A minibinder against a plant importin N-terminal domain

The target is an importin N-terminal domain-containing protein from flowering plants (Mesangiospermae), and the sequence used may be just one domain of it.

Target sequence: MALSESDLPAIYSFLTNSLSGDENVRKPAEEALAQCESRPGFCSCLMEIIGAKHLANQVDVRLMASLYFKNSINRYWRKRRDSS

Starting binder, 94 residues: SPDSPEARRELLRALEILFKAAAASPPGARERVKKIFLETLELIRADIIRDLLKILTRVIEGSPRAEAEKKRPILAEAIEVYKPSEAEAEAARQ

This is the structural model for those sequences.
Amino acid sequence: MALSESDLPAIYSFLTNSLSGDENVRKPAEEALAQCESRPGFCSCLMEIIGAKHLANQVDVRLMASLYFKNSINRYWRKRRDSS
Amino acid sequence: SPDSPEARRELLRALEILFKAAAASPPGARERVKKIFLETLELIRADIIRDLLKILTRVIEGSPRAEAEKKRPILAEAIEVYKPSEAEAEAARQ
């Protein structure tokens, strides 16, 4: 179902863990984020994290959220290929 | 729908948030977030970038001087993304 404000702690945790050098922490988080990407509300959750003043010093997490936002734009707003 | 007026408004709001986040980032991180912002602009139509530039100009005009100084260079770079995108759109209209 759609993602909402109540999902923010989980999405933040996935973003944090995706930065881990430990493959056993990082890869499950990357998979969890991949499952979130197609759900309605994902971009809204990313923007809440990107724009949150209390997270301003969480540079790496905000960077990861920004990258997932760009990927979402690339998927949904990019000019379509002619053969589709 | 990505082409609806509502979807367009949501996109512009999200890009405004990303712009502000880039400007508010510490110097080292600012460059990285800015790069993502500019790369995102390259993915969208020139008319959307033009509307965004109007919004960002207003954001800077409403900002305290110290914040405006951090935002202004990013806006300048966004304008440099807009110019070639608009040129391509103009050429396609023949």

The site is mostly helical. The target's M47, V59, L63, L67, F69 and I73 form a nonpolar surface that extends to W77 in a loop, with polar S66, K70 and N74 alongside. The starting binder lays helix 1 across target M47, F69, I73 and W77, while helix 2 runs from target V59 to N74.

Every structure here is computed, and every effect on binding is a judgment of a predicted interface, not a measurement. Each trial edits the best design so far, called the template, and is compared with it.

1. As far as binding the target goes, P2→W with L43→E is predicted to be highly detrimental. In the template, loop residue P2 rests on target W77, and L43 in helix 2 meets target N74. The variant cannot be placed reliably. Either the bulky indole or the new charge could be responsible, and neither edit is kept.

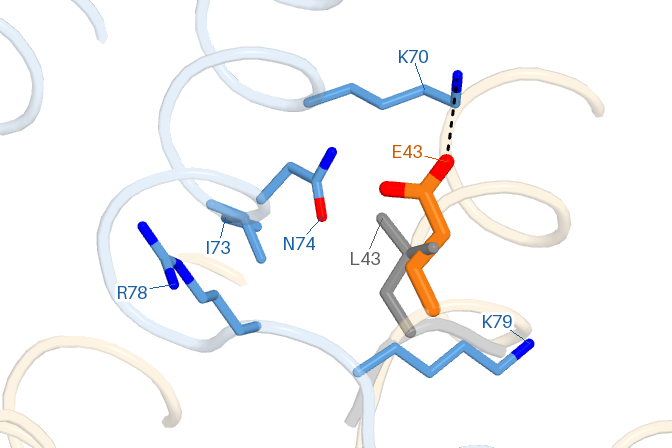
L43→E beside target K70, I73, N74, R78 and K79, with the old side chain gray, the new one orange and target residues blue. In every panel, a dashed line is a polar contact in that particular model; the text follows the consensus of the predictions, so the two can differ.

2. For L11→Y, the takeaway is that predicted binding deteriorates sharply. L11, in helix 1, lies against target I73 and W77, and with tyrosine no dependable binding mode emerges. The space probably suits an aliphatic side chain better than a longer, rigid ring with a polar tip. Leucine stays.

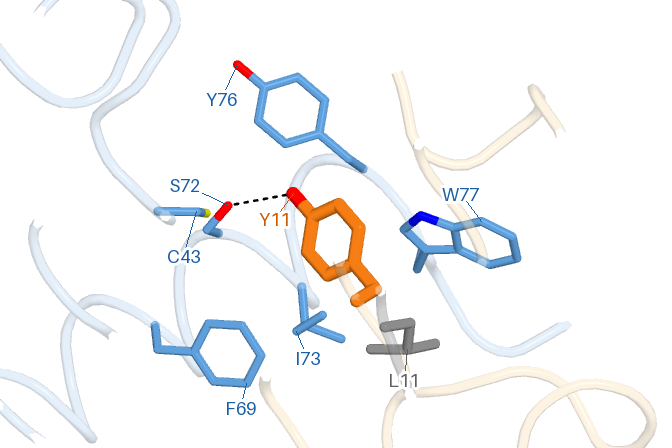
L11→Y among target F69, I73, Y76 and W77.

3. Assuming the binder acquires R32→A and I36→V, the complex is expected to be more stable. Both sit in helix 2. Alanine keeps the arginine's contact with target L63, while valine gives up L63 but retains target S66, L67 and K70. Smaller side chains may let the helix seat more comfortably, though neither edit can be credited alone. Both enter the template.

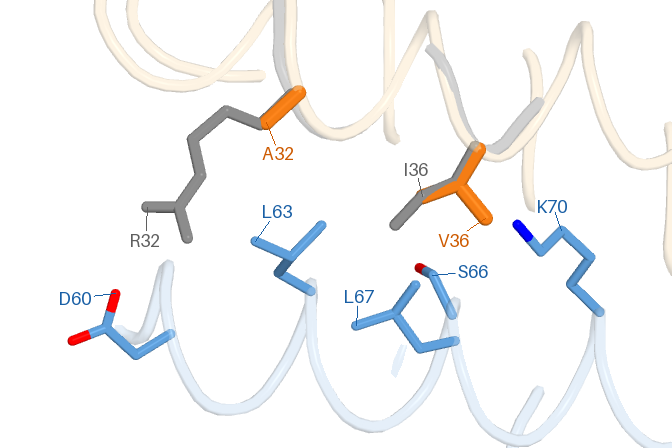
R32→A and I36→V facing target D60, L63, S66, L67 and K70.

4. Judged against the template, the V33→L variant has a firmer predicted hold on the target. In helix 2, valine only grazes target L63 and S66, whereas leucine settles against R62 and L63. Elsewhere, binder A21 gains contact with target I50 and binder S25 hydrogen-bonds to target R62, while binder P26 leaves target V59. Leucine's longer reach plausibly fills a gap and adjusts this end of the interface. The edit is carried forward.

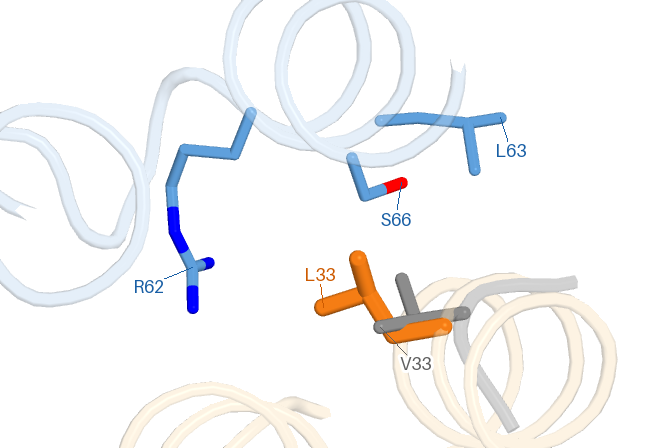
V33→L beside target R62, L63 and S66.

5. V36→Y, compared with the template, is predicted to reduce affinity greatly. Valine nestles against target S66, L67 and K70, but the tyrosine variant has no trustworthy pose. An aromatic ring is probably too large for the space between the two helices. V36 is retained.

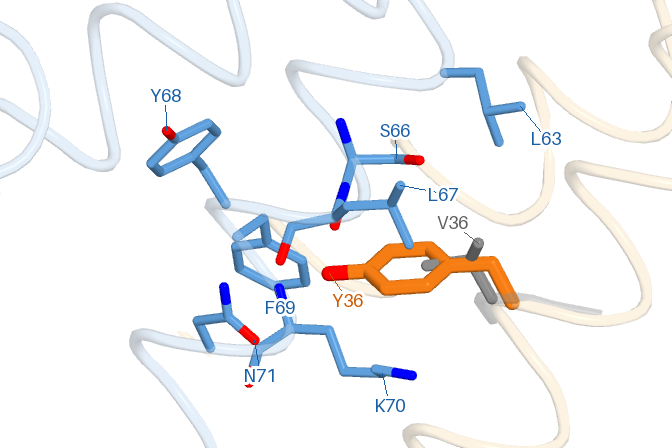
V36→Y laid onto the template's pose, near target L63, S66, L67 and K70.

6. For binding to the target, L43→A is computed to be very harmful. The template's leucine touches target N74, and its backbone hydrogen-bonds to that of target K79. Alanine keeps only the N74 contact, and the salt bridge from binder E88 to K79 also disappears, although binder I44 now meets target I73. The larger side chain may hold the end of helix 2 in register with the target loop. The template is unchanged.

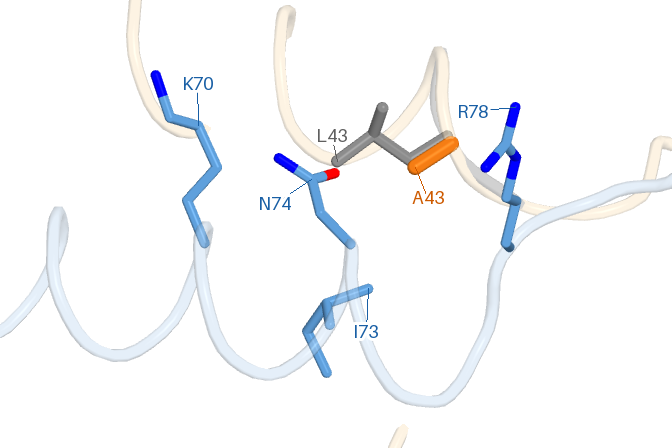
L43→A with target K70, I73, N74 and R78.

7. The upshot of R8→N is that modelled binding weakens. Either residue at this helix 1 position merely brushes target W77, so the local contacts do not explain the result. Farther away, target K79 loses its backbone hydrogen bond to binder L43 and its salt bridge to binder E88, which suggests an indirect effect. R8 stays.

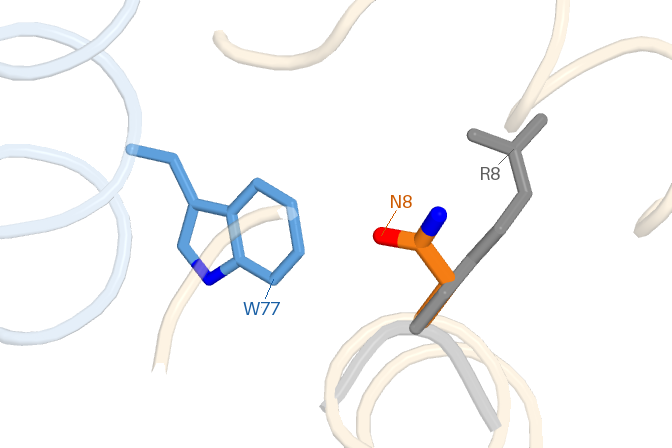
R8→N near target W77.

8. If the binder takes on P2→L and L18→I, the complex is predicted to be much less stable. Leucine at position 2 scarcely reaches target W77, on which proline rests. In helix 1, isoleucine keeps target F69 and adds I50. Meanwhile, binder L33 parts from target R62, and binder E42 loses a backbone hydrogen bond to target K79. The loss of proline's rigidity or the added β-branching could shift the fit. Neither edit is adopted.

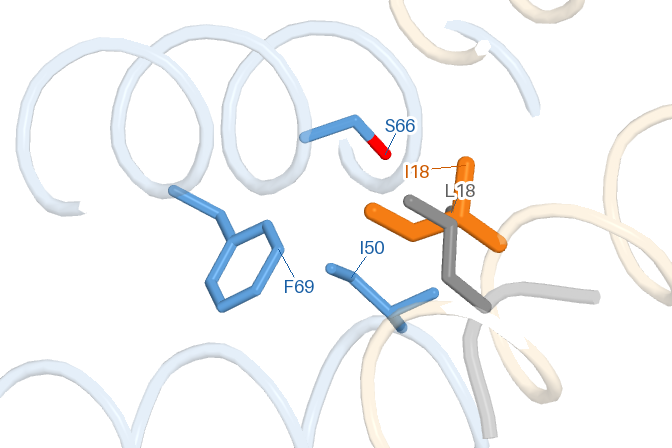
L18→I beside target I50, S66 and F69.

9. Set against the template, the A14→H variant holds the target more firmly in the prediction. Alanine, in helix 1, touches target M47 and F69. Histidine keeps both, extends to target C43 and S44, and hydrogen-bonds to S44. This edge of the nonpolar patch appears to have room for a larger, polar side chain. H14 joins the template.

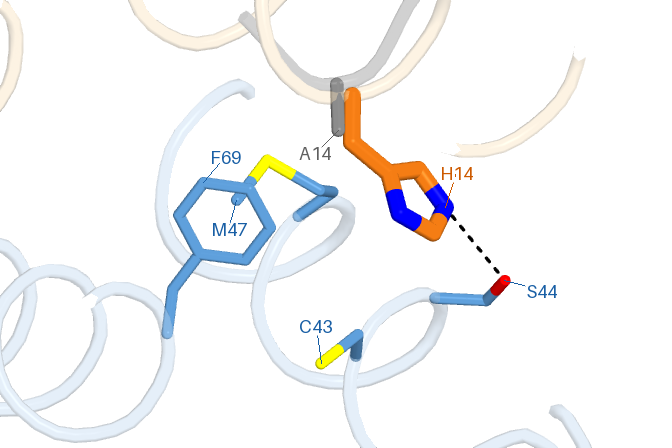
A14→H among target C43, S44, M47 and F69.

10. P2→L with L33→E is predicted to lower affinity far below the template's. P2 lies against target Y76 and W77, and L33 against target R62 and L63, but the variant yields no credible arrangement. Glutamate might pair with R62, yet it is a poor partner for nonpolar L63. Since P2→L also figures in trial 8, either edit may be at fault. Both are dropped.

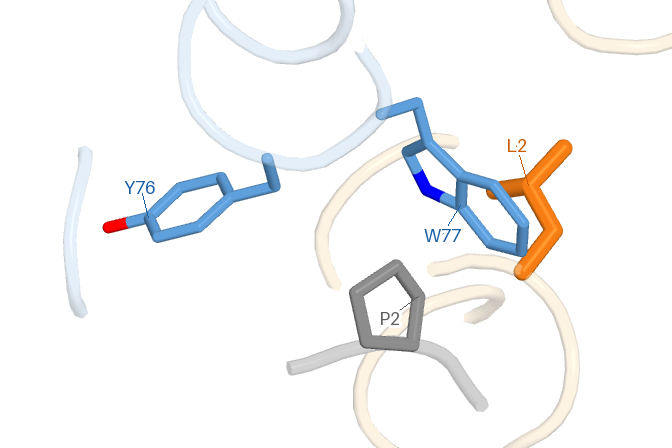
P2→L laid onto the template's pose, beside target Y76 and W77.

11. Where binding is concerned, L43→M is predicted to be roughly neutral. Methionine preserves the contact with target N74 and the backbone hydrogen bond with K79, and also reaches target K70 and R78. Taken with the alanine result, this suggests that a sizeable nonpolar side chain is needed, but that extra reach adds little. The template keeps leucine.

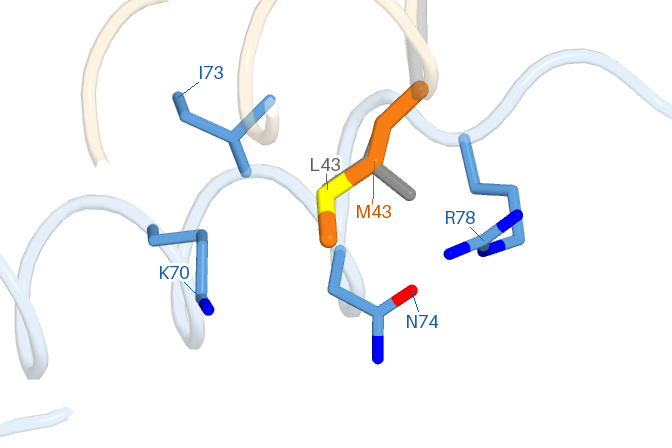
L43→M with target K70, I73, N74 and R78.

12. The takeaway for H14→N is that computed binding holds about steady. Asparagine retains target M47 and F69 but gives up C43 and S44, hydrogen bond included. That bond therefore seems dispensable. Asparagine has the same partners as alanine yet fares about as well as histidine, so contacts alone do not explain the gain in trial 9. H14 remains.

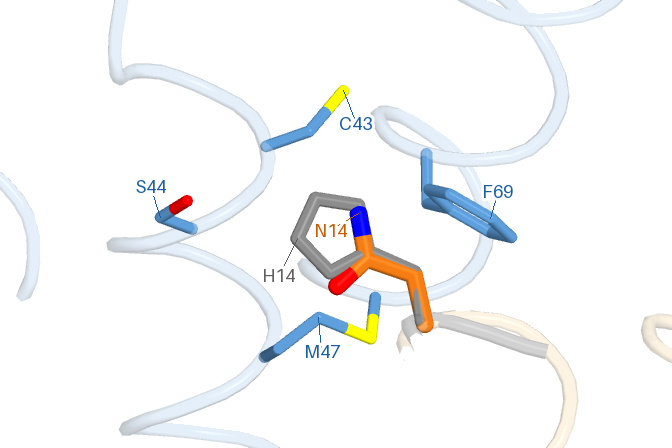
H14→N among target C43, S44, M47 and F69.

13. Should the binder acquire E39→D and I44→E, the complex is expected to be far less stable. E39, in helix 2, forms a salt bridge with target K70, and loop residue I44 lightly touches target I73, W77 and K79. The variant's placement is too uncertain to interpret. A shorter acid might strain the bridge, or a charge at 44 might sit badly near nonpolar side chains. The template stands.

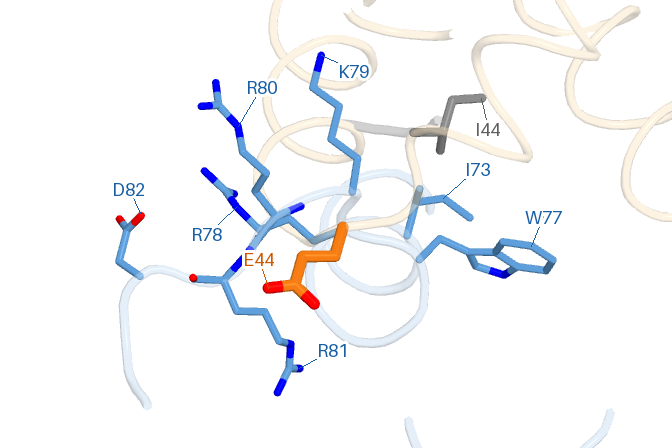
I44→E laid onto the template's pose, near target I73, W77, R78 and K79.

14. Relative to the template, the variant with V36→T and E39→D has a predicted hold that is neither clearly firmer nor looser. Threonine, close to valine in shape, keeps target S66, L67 and K70 and adds a hydrogen bond to S66. Aspartate maintains the salt bridge to K70. This points to I44→E as the likelier problem in trial 13, although threonine could be masking a cost of aspartate. Neither edit is carried forward.

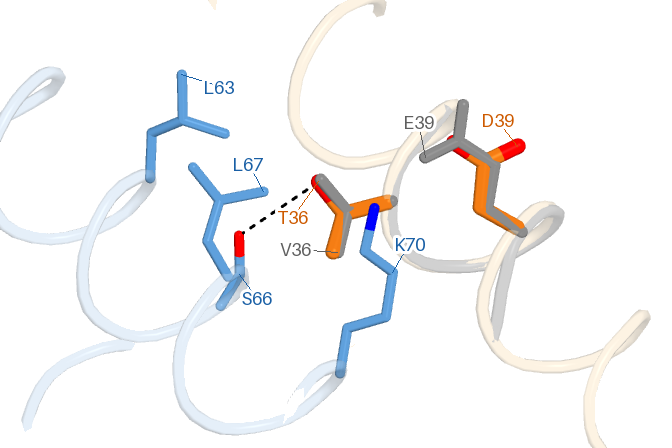
V36→T and E39→D facing target L63, S66, L67 and K70.

15. L11→G, compared with the template, is predicted to reduce affinity. Glycine makes no lasting contact where leucine meets target I73 and W77, and binder A7 also loses W77. Binder I44 now engages I73 and W77, and binder D3 forms a salt bridge with target R80, apparently without compensating. Glycine probably leaves a cavity and may loosen helix 1. L11 is kept.

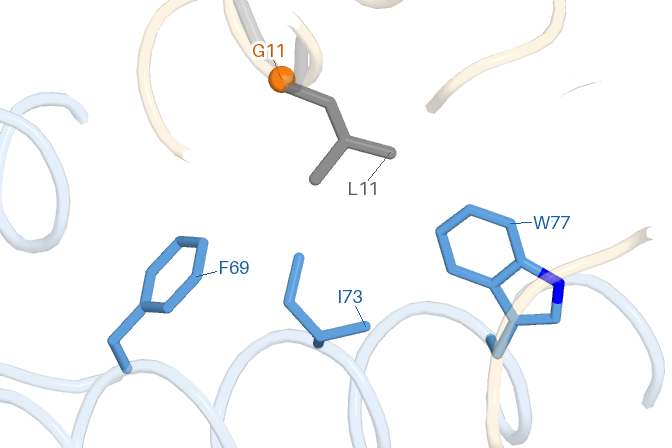
L11→G beside target F69, I73 and W77.

16. As far as binding goes, E10→Y with E88→D is predicted to be strongly detrimental. E10, in helix 1, skims target S44, and E88, in helix 4, forms a salt bridge with target K79. Neither replacement contacts the target consistently. Aspartate may be too short to reach the lysine, but a cost from tyrosine cannot be excluded. Both edits are set aside.

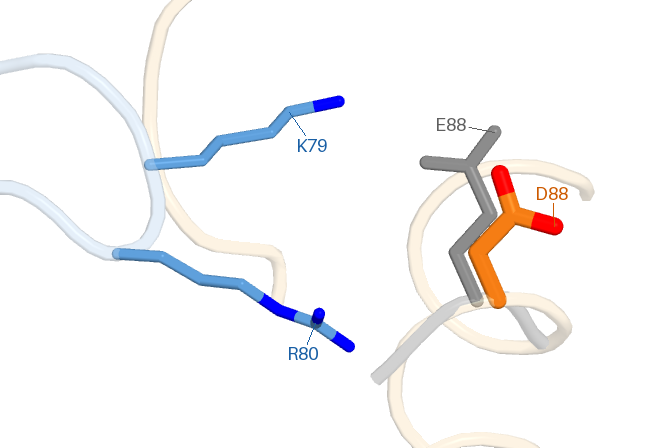
E88→D near target K79 and R80.

The best design overall is the template established in trial 9. It carries A14→H, R32→A, V33→L and I36→V, has a confidently modelled interface, and is predicted to bind far better than the start.

Final sequence: SPDSPEARRELLRHLEILFKAAAASPPGAREALKKVFLETLELIRADIIRDLLKILTRVIEGSPRAEAEKKRPILAEAIEVYKPSEAEAEAARQ

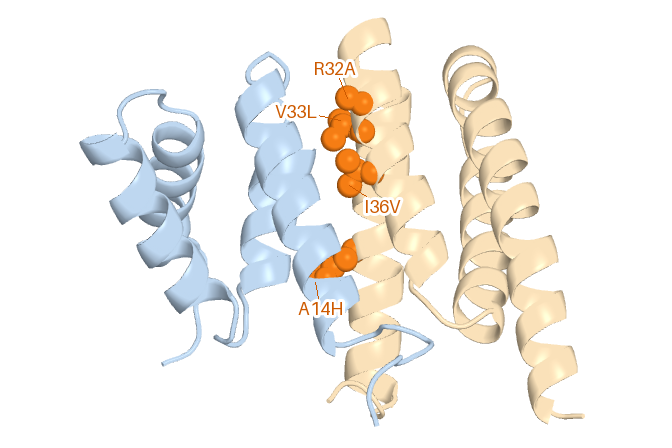
The whole final complex, with the target pale blue, the binder pale orange and the side chains that differ from the start as orange spheres.

The predictions favor a binder that covers the target's nonpolar surface with closely fitted side chains. On helix 1, L11 meets target I73 and W77, L15 and L18 cover target F69, and I17 meets target M47. Position 11 prefers leucine to both tyrosine and glycine, while position 14 favors a midsized polar residue, histidine or asparagine, over alanine. On helix 2, the favored pattern is alanine at 32 together with a compact β-branched residue at 36, leucine at 33 against target R62 and L63, and leucine or methionine at 43.

Around this core, the best-ranked designs keep P2 against target W77, an acid at 39 opposite target K70, and links to target K79 from E88 and the backbone at the end of helix 2. The predictions disfavor tyrosine at 11 or 36, trimming 11 to glycine or 43 to alanine, and asparagine in place of R8. Acids at 33, 43 or 44, replacement of P2 and shortening of E88 also warrant caution, though that evidence comes only from paired edits. Added contacts and hydrogen bonds do not by themselves ensure stronger predicted binding.